# Tuning a minibinder against a Streptomyces SUKH-3 protein

The target, a SUKH-3 domain-containing protein from Streptomyces: MDQAWIDATATSLRKTGVIEETLRAGGWTPGRRVPTDGWRERLEETGLVRMHEAAEAFLAEFGGLDVWLSGPGITCAKTSFHFDPDKLIGEEDRFAAWSAEIGRALFPIGELDHGRFFLGIDENSEIYLVETWLAAFGPAQDALEKLILGIAPEHIETAG

The starting binder, 64 residues long: RRVTARRRRRELYKEAFDLALEEMIARGLAERTSDEPDGRSYTIRDGDEEELLRAVDRYLEELL

The two are predicted to dock like this:
């Protein structure tokens, strides 16, 4: 897949307003803010993860969104995503282990493709698929675009 | 404990999802979109996603 073609296609689709339209269909509006204290209390119960400022900000705006997507994307299929840290209760140790491996604190934020993949966010607002392997979407704005347009994240090679 | 049991249930769910995807592909209701083995490489028509999720539930019941 030619990166120049990917970039041009994403730019063309971005101009249509599809990213905002998709977010709105999932429940987003400008200025959206939802409570985050409940997620903080429940997820931090084990002491293994911490809702850092980036996680709080992301979840205050996007937490609770449930976006249903299907069909072909730019480099991969478009798949549904849901931002709900409660879906990741019981996975805190996996997030803590990855945090130690990469030197960045990860906090669970939701699921991709109806629970096939877990999503996390680091202290710099970068979003990841967090499995027995790790892949990066990049900064949250770019990550939302990639999820909506169907662009695959970059696998992170580790020593481990 | 509860953390371990929850993780095991999630692992079974992911296995059920793979089985359901293979069924949907075999039925012509989904199509693999790349050579990547990770399972994100499929398409499904609007409206068939609910059929996929019903199949996941069926396979999950069999695995539990």
């Amino acid at each position: 897949m030619d990166q120049a073609w990917i970039d041009a296609t994403a730019t063309s689709l971005r101009k249509t307003g599809v990213i905002e339209e998709t977010l709105r269909a999932g429940g987003w509006t400008p200025g959206r803010r939802v409570p985050t204290d409940g997620w903080r209390e429940r997820l931090e119960e084990t002491g293994l993860v911490r809702m850092h400022e980036a996680a709080e900000a992301f979840l205050a705006e996007f937490g609770g969104l449930d976006v249903w997507l299907s069909g072909p994307g730019i480099t991969c299929a478009k798949t549904s995503f849901h931002f709900d840290p409660d879906k990741l209760i019981g996975e805190e140790d996996r997030f803590a282990a990855w945090s130690a491996e990469i030197g960045r604190a990860l906090f669970p934020i939701g699921e991709l493709d109806h629970g096939r993949f877990f999503l996390g966010i680091d202290e710099n607002s970068e979003i990841y698929l967090v499995e027995t392997w790790l892949a990066a979407f990049g900064p949250a704005q770019d990550a939302l675009e990639k999820l909506i347009l169907g662009i695959a994240p970059e696998h992170i090679e580790t020593a481990g | 404990r509860r953390v371990t049991a929850r993780r095991r249930r999630r692992e079974l769910y992911k296995e059920a999802f793979d089985l359901a995807l293979e069924e949907m592909i075999a039925r012509g209701l989904a199509e693999r979109t790349s050579d990547e083995p990770d399972g994100r490489s499929y398409t499904i028509r609007d409206g068939d996603e609910e059929e996929l999720l019903r199949a996941v539930d069926r396979y999950l019941e069999e695995l539990l």

The site consists mostly of target loops, along with a strand carrying R116, F117 and F118. The binder's first helix runs past the target's I89, E91 and R116, while its connecting loop and second helix face S70, W68 and H114. Throughout, residues numbered 68 or higher are the target's, and lower numbers are the binder's.

Every structure here is predicted, and every effect on binding comes from a model's assessment of the interface, not from experiment. Each design mutates the current lead, initially the starting binder, and is compared with it.

## 1. R10F and L53Q

What happens with R10F in the first helix and L53Q in the second?

Result: The modelled interaction gets much weaker. R10 forms a salt bridge with the target's E91 and hydrogen bonds to the K87 and I89 backbone, which phenylalanine cannot replace. Glutamine makes a nonpolar contact with H114 polar. The model cannot place this binder reliably, and either mutation could be responsible.

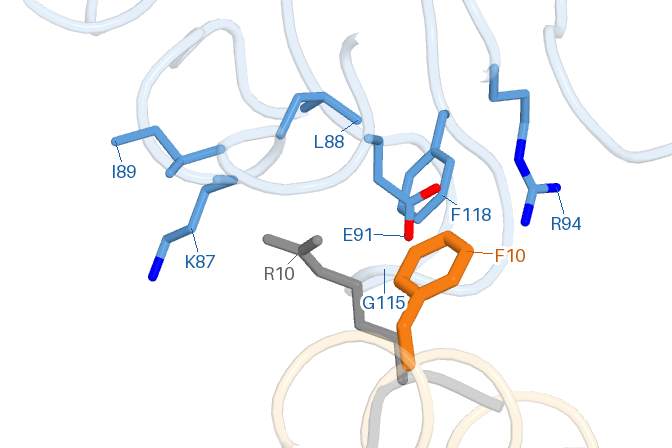
R10F overlaid on the earlier pose near K87, I89, E91 and F118, with the old side chain gray, the new one orange and target residues blue. Dashes in these pictures mark polar contacts in a single prediction; the text counts only contacts that most of the models share.

## 2. R40M

Does R40M, in the connecting loop, make a difference?

Result: It is predicted to be neutral, so the current lead stays. Arginine rests against the target's F117, and methionine also reaches the nonpolar L112, L129 and P153. However, the binder's hydrogen bonds from Y42 to D113 and from E49 to H114 disappear, possibly cancelling the gain.

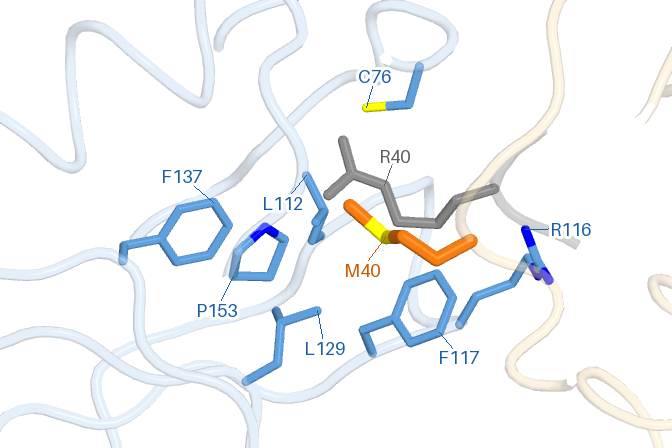
R40M beside the target's L112, F117, L129 and P153.

## 3. R6Y and L53M

How does the binder fare with R6Y and L53M, one in each helix?

Result: Computed binding goes down. R6 lies against the target's I89 and hydrogen bonds to its backbone, while L53 meets H114. A rigid aromatic ring and a flexible methionine may fit these places poorly, but the new placement is too uncertain to tell.

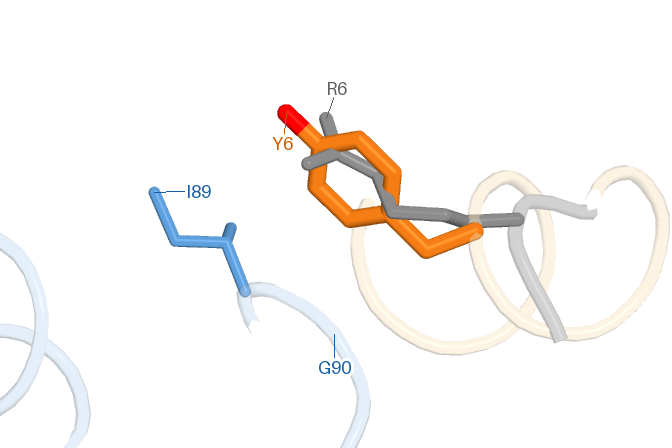
R6Y near the target's I89 and G90.

## 4. T43I and D46Q

What follows from T43I in the loop and D46Q at the start of the second helix?

Result: The modelled interface improves, and this design becomes the current lead. Threonine's contact with the target's G71 gives way to isoleucine grazing A77. Aspartate's hydrogen bond to S70 is lost, and glutamine finds no consistent partner. The binder's K14 also no longer sits near the like-charged R94, which may help. The contacts offer little further explanation, and neither mutation can be credited alone.

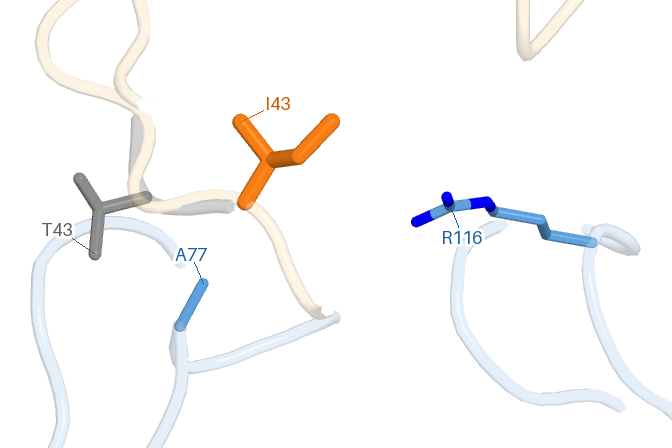
T43I with the target's A77 and R116, the old binder overlaid on the new pose.

## 5. R40G

What if R40G removes a loop side chain altogether?

Result: The modelled interaction gets stronger, and R40G is carried forward. In the current lead, R40 has no lasting target contact. With glycine the binder settles differently, forming a backbone-to-backbone hydrogen bond with the target's A77. The binder's I44 backbone now bonds to S70, and I43 meets G71, although R10 gives up its E91 salt bridge. Glycine probably allows a close approach or backbone shape that arginine and methionine do not.

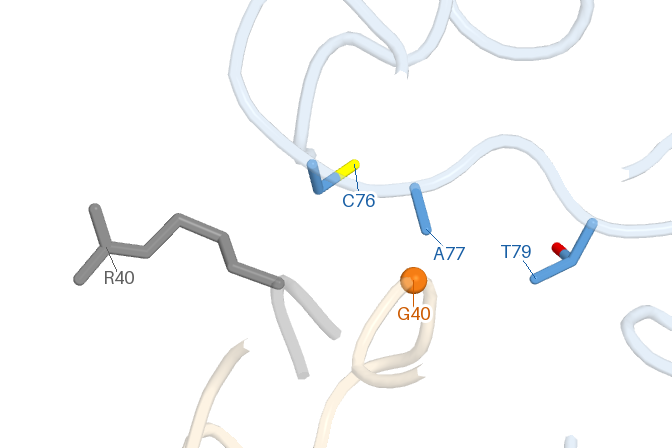
R40G near the target's C76, A77 and T79, the old binder overlaid on the new pose.

## 6. R7Y and E50A

How does the calculation treat R7Y in the first helix together with E50A in the second?

Result: The pair is strongly disfavored by the calculation. R7 forms salt bridges with the target's E91 and D93, whereas uncharged tyrosine only brushes R94. Alanine loses E50's contact with W68. The loop's bonds to A77 and S70 also vanish. Relieving R7's like-charge encounter with R94 evidently does not offset these losses.

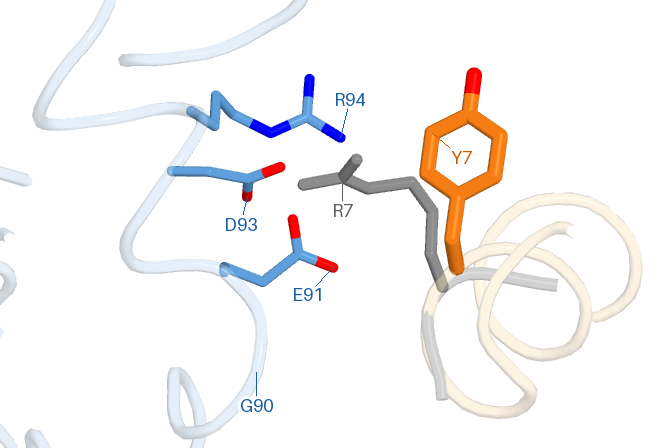
R7Y beside the target's E91, D93 and R94.

## 7. R45D

Does reversing a loop charge with R45D matter?

Result: It is predicted to be deleterious. Arginine only skims the target's S70, and aspartate only skims P72. The damage seems indirect: the binder's G40 and I44 lose their backbone bonds and I43 leaves G71, despite a new salt bridge from E11 to R94.

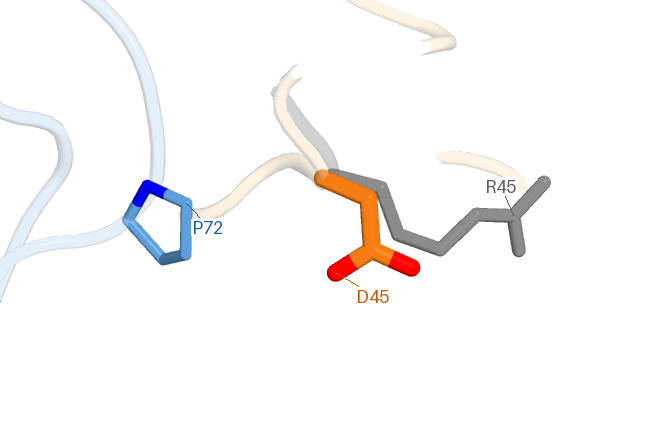
R45D near the target's P72, the old binder overlaid on the new pose.

## 8. F17I

Can isoleucine stand in for phenylalanine in the first helix, as F17I?

Result: Computed binding goes down sharply. F17 lies against the target's R116, and a flat aromatic ring suits arginine's long chain and planar charged tip. Branched isoleucine probably cannot supply that surface, though the model gives no dependable arrangement to inspect.

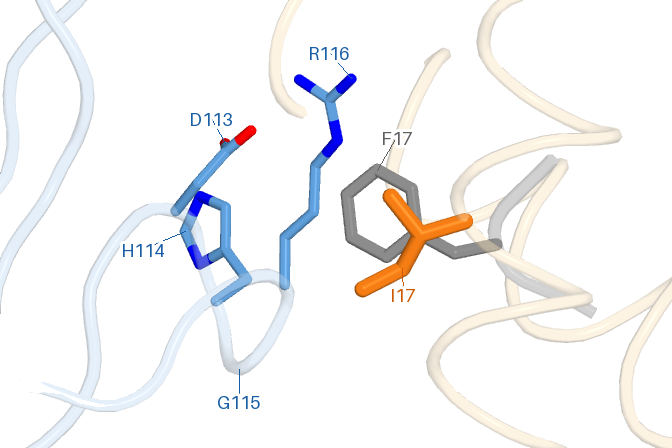
F17I near the target's H114, G115 and R116.

## 9. R10M and G40L

What do two nonpolar mutations, R10M in the first helix and G40L in the loop, bring?

Result: The modelled interface deteriorates severely. In the current lead, R10 forms a salt bridge with the target's E131, bonds to the R116 backbone and touches F118. Methionine retains only F118. Leucine reaches C76, F117 and P153, but the loop's backbone bonds to A77 and S70 are gone. Both mutations sacrifice polar contacts, and their effects cannot be separated.

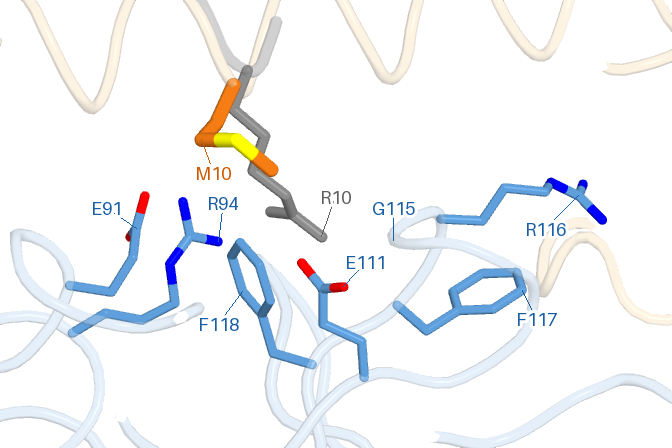
R10M among the target's E91, R94, R116 and F118.

## 10. R6T

What is the effect of shortening a first-helix side chain with R6T?

Result: The modelled interaction gets far weaker. Arginine's long chain lies along the target's I89, which threonine hardly reaches, even as the binder's R10 regains its E91 salt bridge. Lost reach, or threonine's lower preference for helices, may contribute, but the contacts alone do not explain so large a drop.

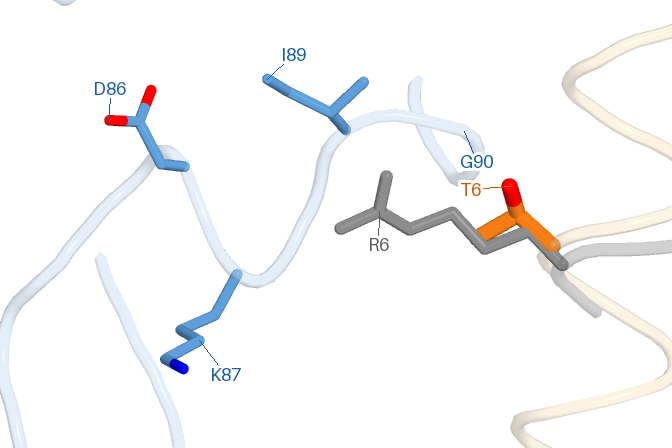
R6T near the target's D86, K87 and I89.

## 11. R1M

Does R1M, at the binder's N-terminus, have any influence?

Result: Computed binding goes down. Neither residue holds a contact with the target, so there is no direct explanation. Elsewhere, the binder's D18 loses its salt bridge with R116, and G40 bonds to R116 instead of A77.

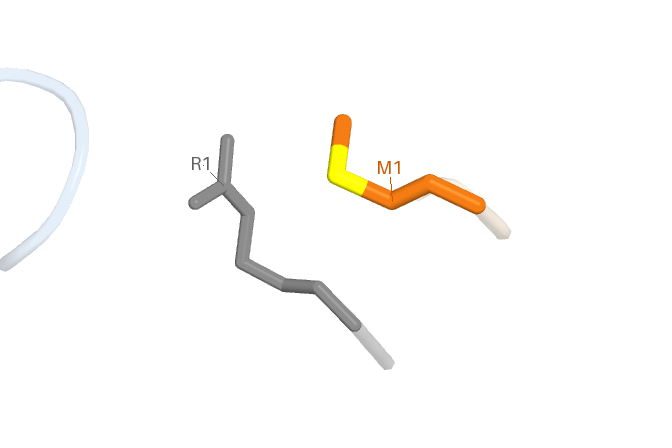
R1M, with no target residue near enough to draw.

## 12. D38I

How does D38I, earlier in the loop, compare?

Result: Computed binding is essentially unchanged, and the current lead stays. Aspartate touches the target's W133 and hydrogen bonds to H155. Isoleucine trades that bond for nonpolar contact spanning W133, A135, P153 and H155, apparently an even exchange.

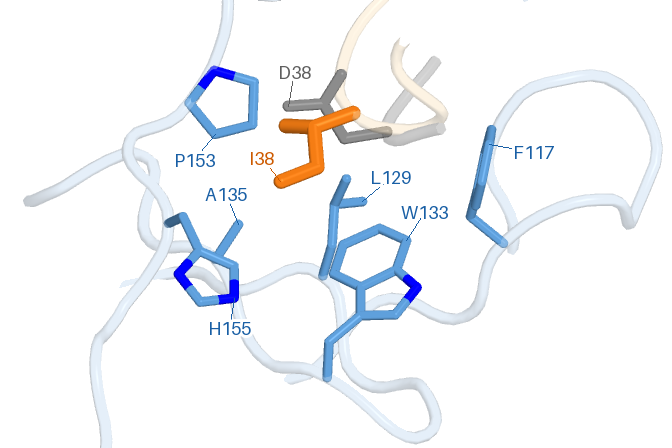
D38I beside the target's W133, A135, P153 and H155.

## 13. E49I

What happens when E49I makes a second-helix position nonpolar?

Result: The mutation is predicted to be beneficial and joins the current lead. Glutamate lies against the target's W68 and H114 and hydrogen bonds to S80 and H114. Isoleucine drops those bonds but keeps both ring contacts, and the binder's K14 gains a bond to the R116 backbone. Covering aromatic rings with a nonpolar group probably costs less than stripping water from a charged one.

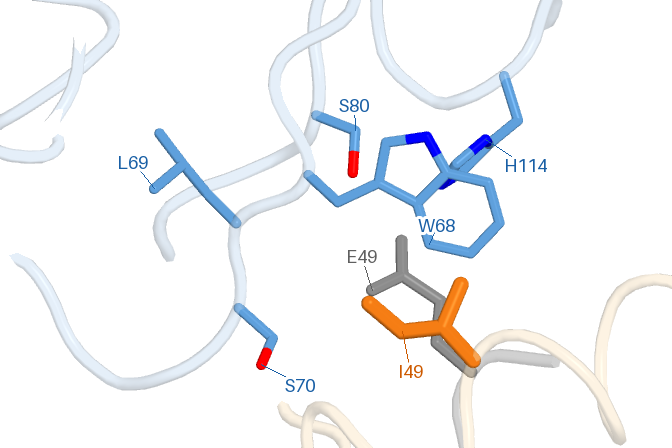
E49I near the target's W68, S80 and H114.

## 14. R6K

Is lysine interchangeable with arginine in the first helix, as R6K?

Result: The swap is predicted to be neutral and is not adopted. Lysine makes only glancing contact with the target's D86 and I89, much as threonine does with I89. Their different outcomes suggest that length, positive charge or helix preference matters more here than close contact.

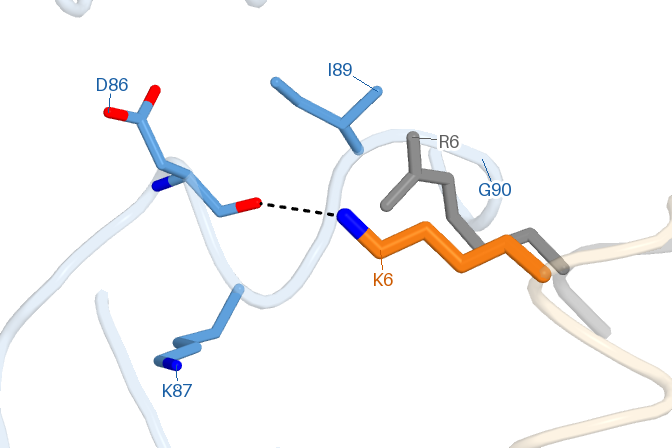
R6K near the target's D86 and I89.

## 15. D38M

What does a flexible methionine do in the loop, as D38M?

Result: The modelled interaction stays about as strong, so aspartate remains. Methionine extends the contact from the target's W133 to P153 and H155. As with isoleucine, covering more of this patch brings no evident reward.

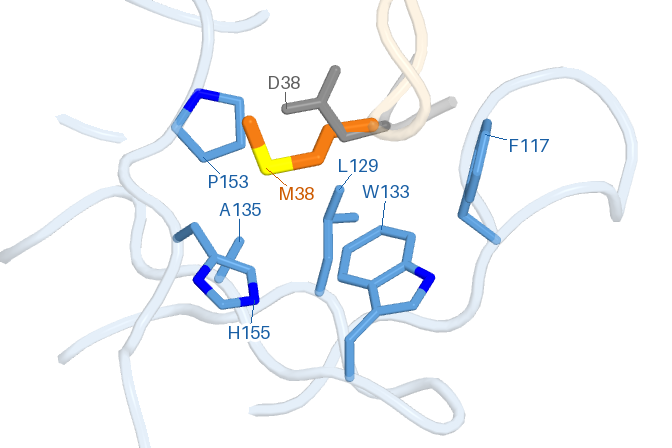
D38M beside the target's W133, P153 and H155.

## 16. E50F and L53V

How does the second helix respond to E50F and L53V?

Result: Together they are predicted to be highly deleterious. E50 touches the target's W68, and L53 meets W68 and H114. Phenylalanine could crowd this spot, or shorter valine could leave a gap. Both ideas are tentative, since the model finds no trustworthy binding position.

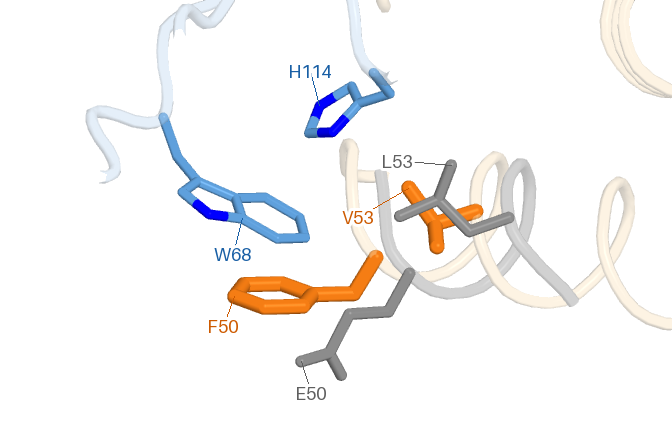
L53V and E50F beside the target's W68 and H114.

## 17. S34P

What comes of stiffening the loop with S34P?

Result: The modelled interface deteriorates. Neither serine nor proline stays in contact with the target, yet the binder's D38 leaves W133, G40 loses A77 and D18 loses R116. Proline's restricted backbone may reshape the loop from a distance.

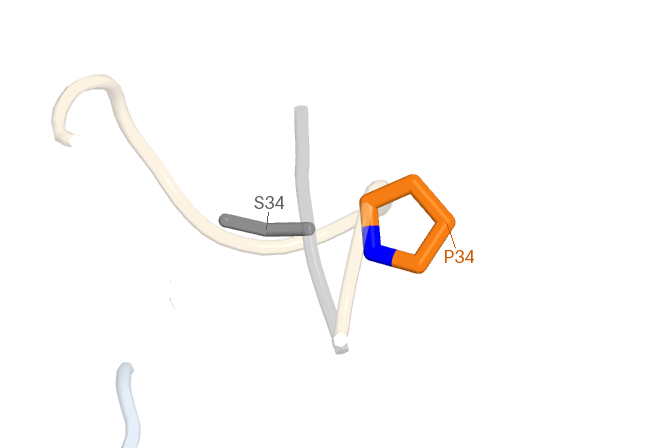
S34P, with no target residue close enough to show.

## 18. Y42F and Q46H

Where do Y42F in the loop and Q46H in the second helix take the design?

Result: This combination is disfavored by the calculation. Without tyrosine's hydroxyl, phenylalanine cannot hydrogen bond to the target's D113 and instead lies against A152 and P153. In the current lead, Q46 bonds to the W68 backbone and, through its own backbone, to S70; histidine merely grazes P72. The binder moves and loses the bond from G40 to A77. Either mutation could drive this.

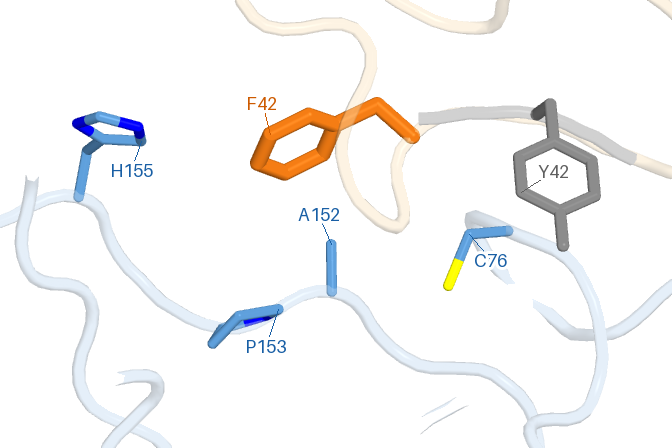
Y42F near the target's C76, A152 and P153, the old binder overlaid on the new pose.

## 19. G39K

What does adding a charged side chain to the loop with G39K do?

Result: The modelled interaction gets weaker. Glycine lightly touches the target's C76 and F117, and lysine keeps only a faint contact with F117. The binder's links to A77 and W133 and its D18 salt bridge disappear, suggesting that the loop's shape depends on glycine here too.

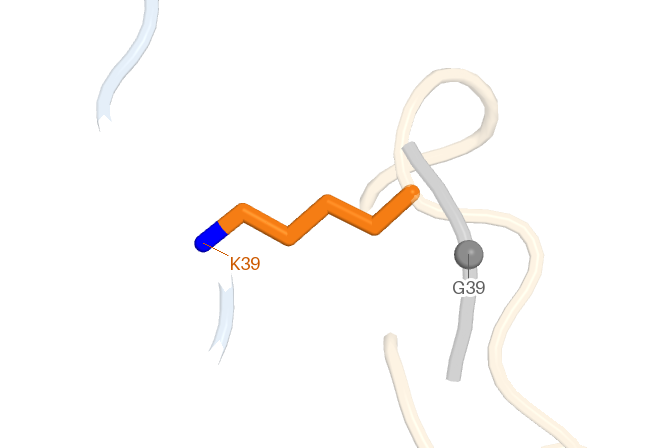
G39K, the old binder overlaid on the new pose, with no target residue near enough to draw.

## What the predictions favor

The best design overall is design 13, which carries R40G, T43I, D46Q and E49I. Its computed binding is far stronger than the starting binder's, and the model is confident in its interface.

Its sequence: RRVTARRRRRELYKEAFDLALEEMIARGLAERTSDEPDGGSYIIRQGDIEELLRAVDRYLEELL

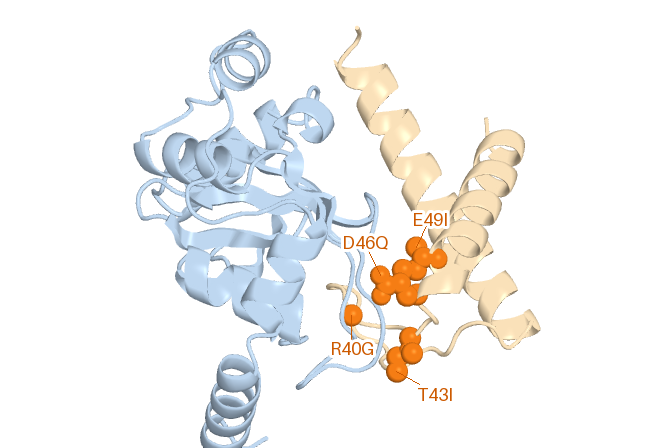
The final complex, with the target pale blue, the binder pale orange and the mutated side chains as orange spheres.

Along the binder's first helix, the predictions favor long, positively charged side chains: R7 facing the target's E91 and D93, R10 facing E91, K14 facing E131, and arginine or lysine at position 6. The target's R116 is met by aromatic F17 and acidic D18. Avoid threonine at 6 and isoleucine at 17. The support for R7 and R10 comes from paired mutations, while K14 and D18 are never varied.

In the second helix, the calculation prefers nonpolar isoleucine to glutamate at position 49, against the target's W68 and H114. E50 and L53 complete that patch and are best left alone, although they are only tested in pairs of mutations.

In the loop, the predictions favor glycine at 39 and 40, with backbone hydrogen bonds from G40 to the target's A77 and from I44 to S70. These are accompanied by Y42 bonding to D113, I43 against G71 and P72, and Q46 bonding to the W68 backbone. Extra nonpolar contact from positions 38 or 40 earns no predicted gain. Avoid proline at 34, lysine at 39 and aspartate at 45, each of which appears to unsettle the loop's backbone contact with the target.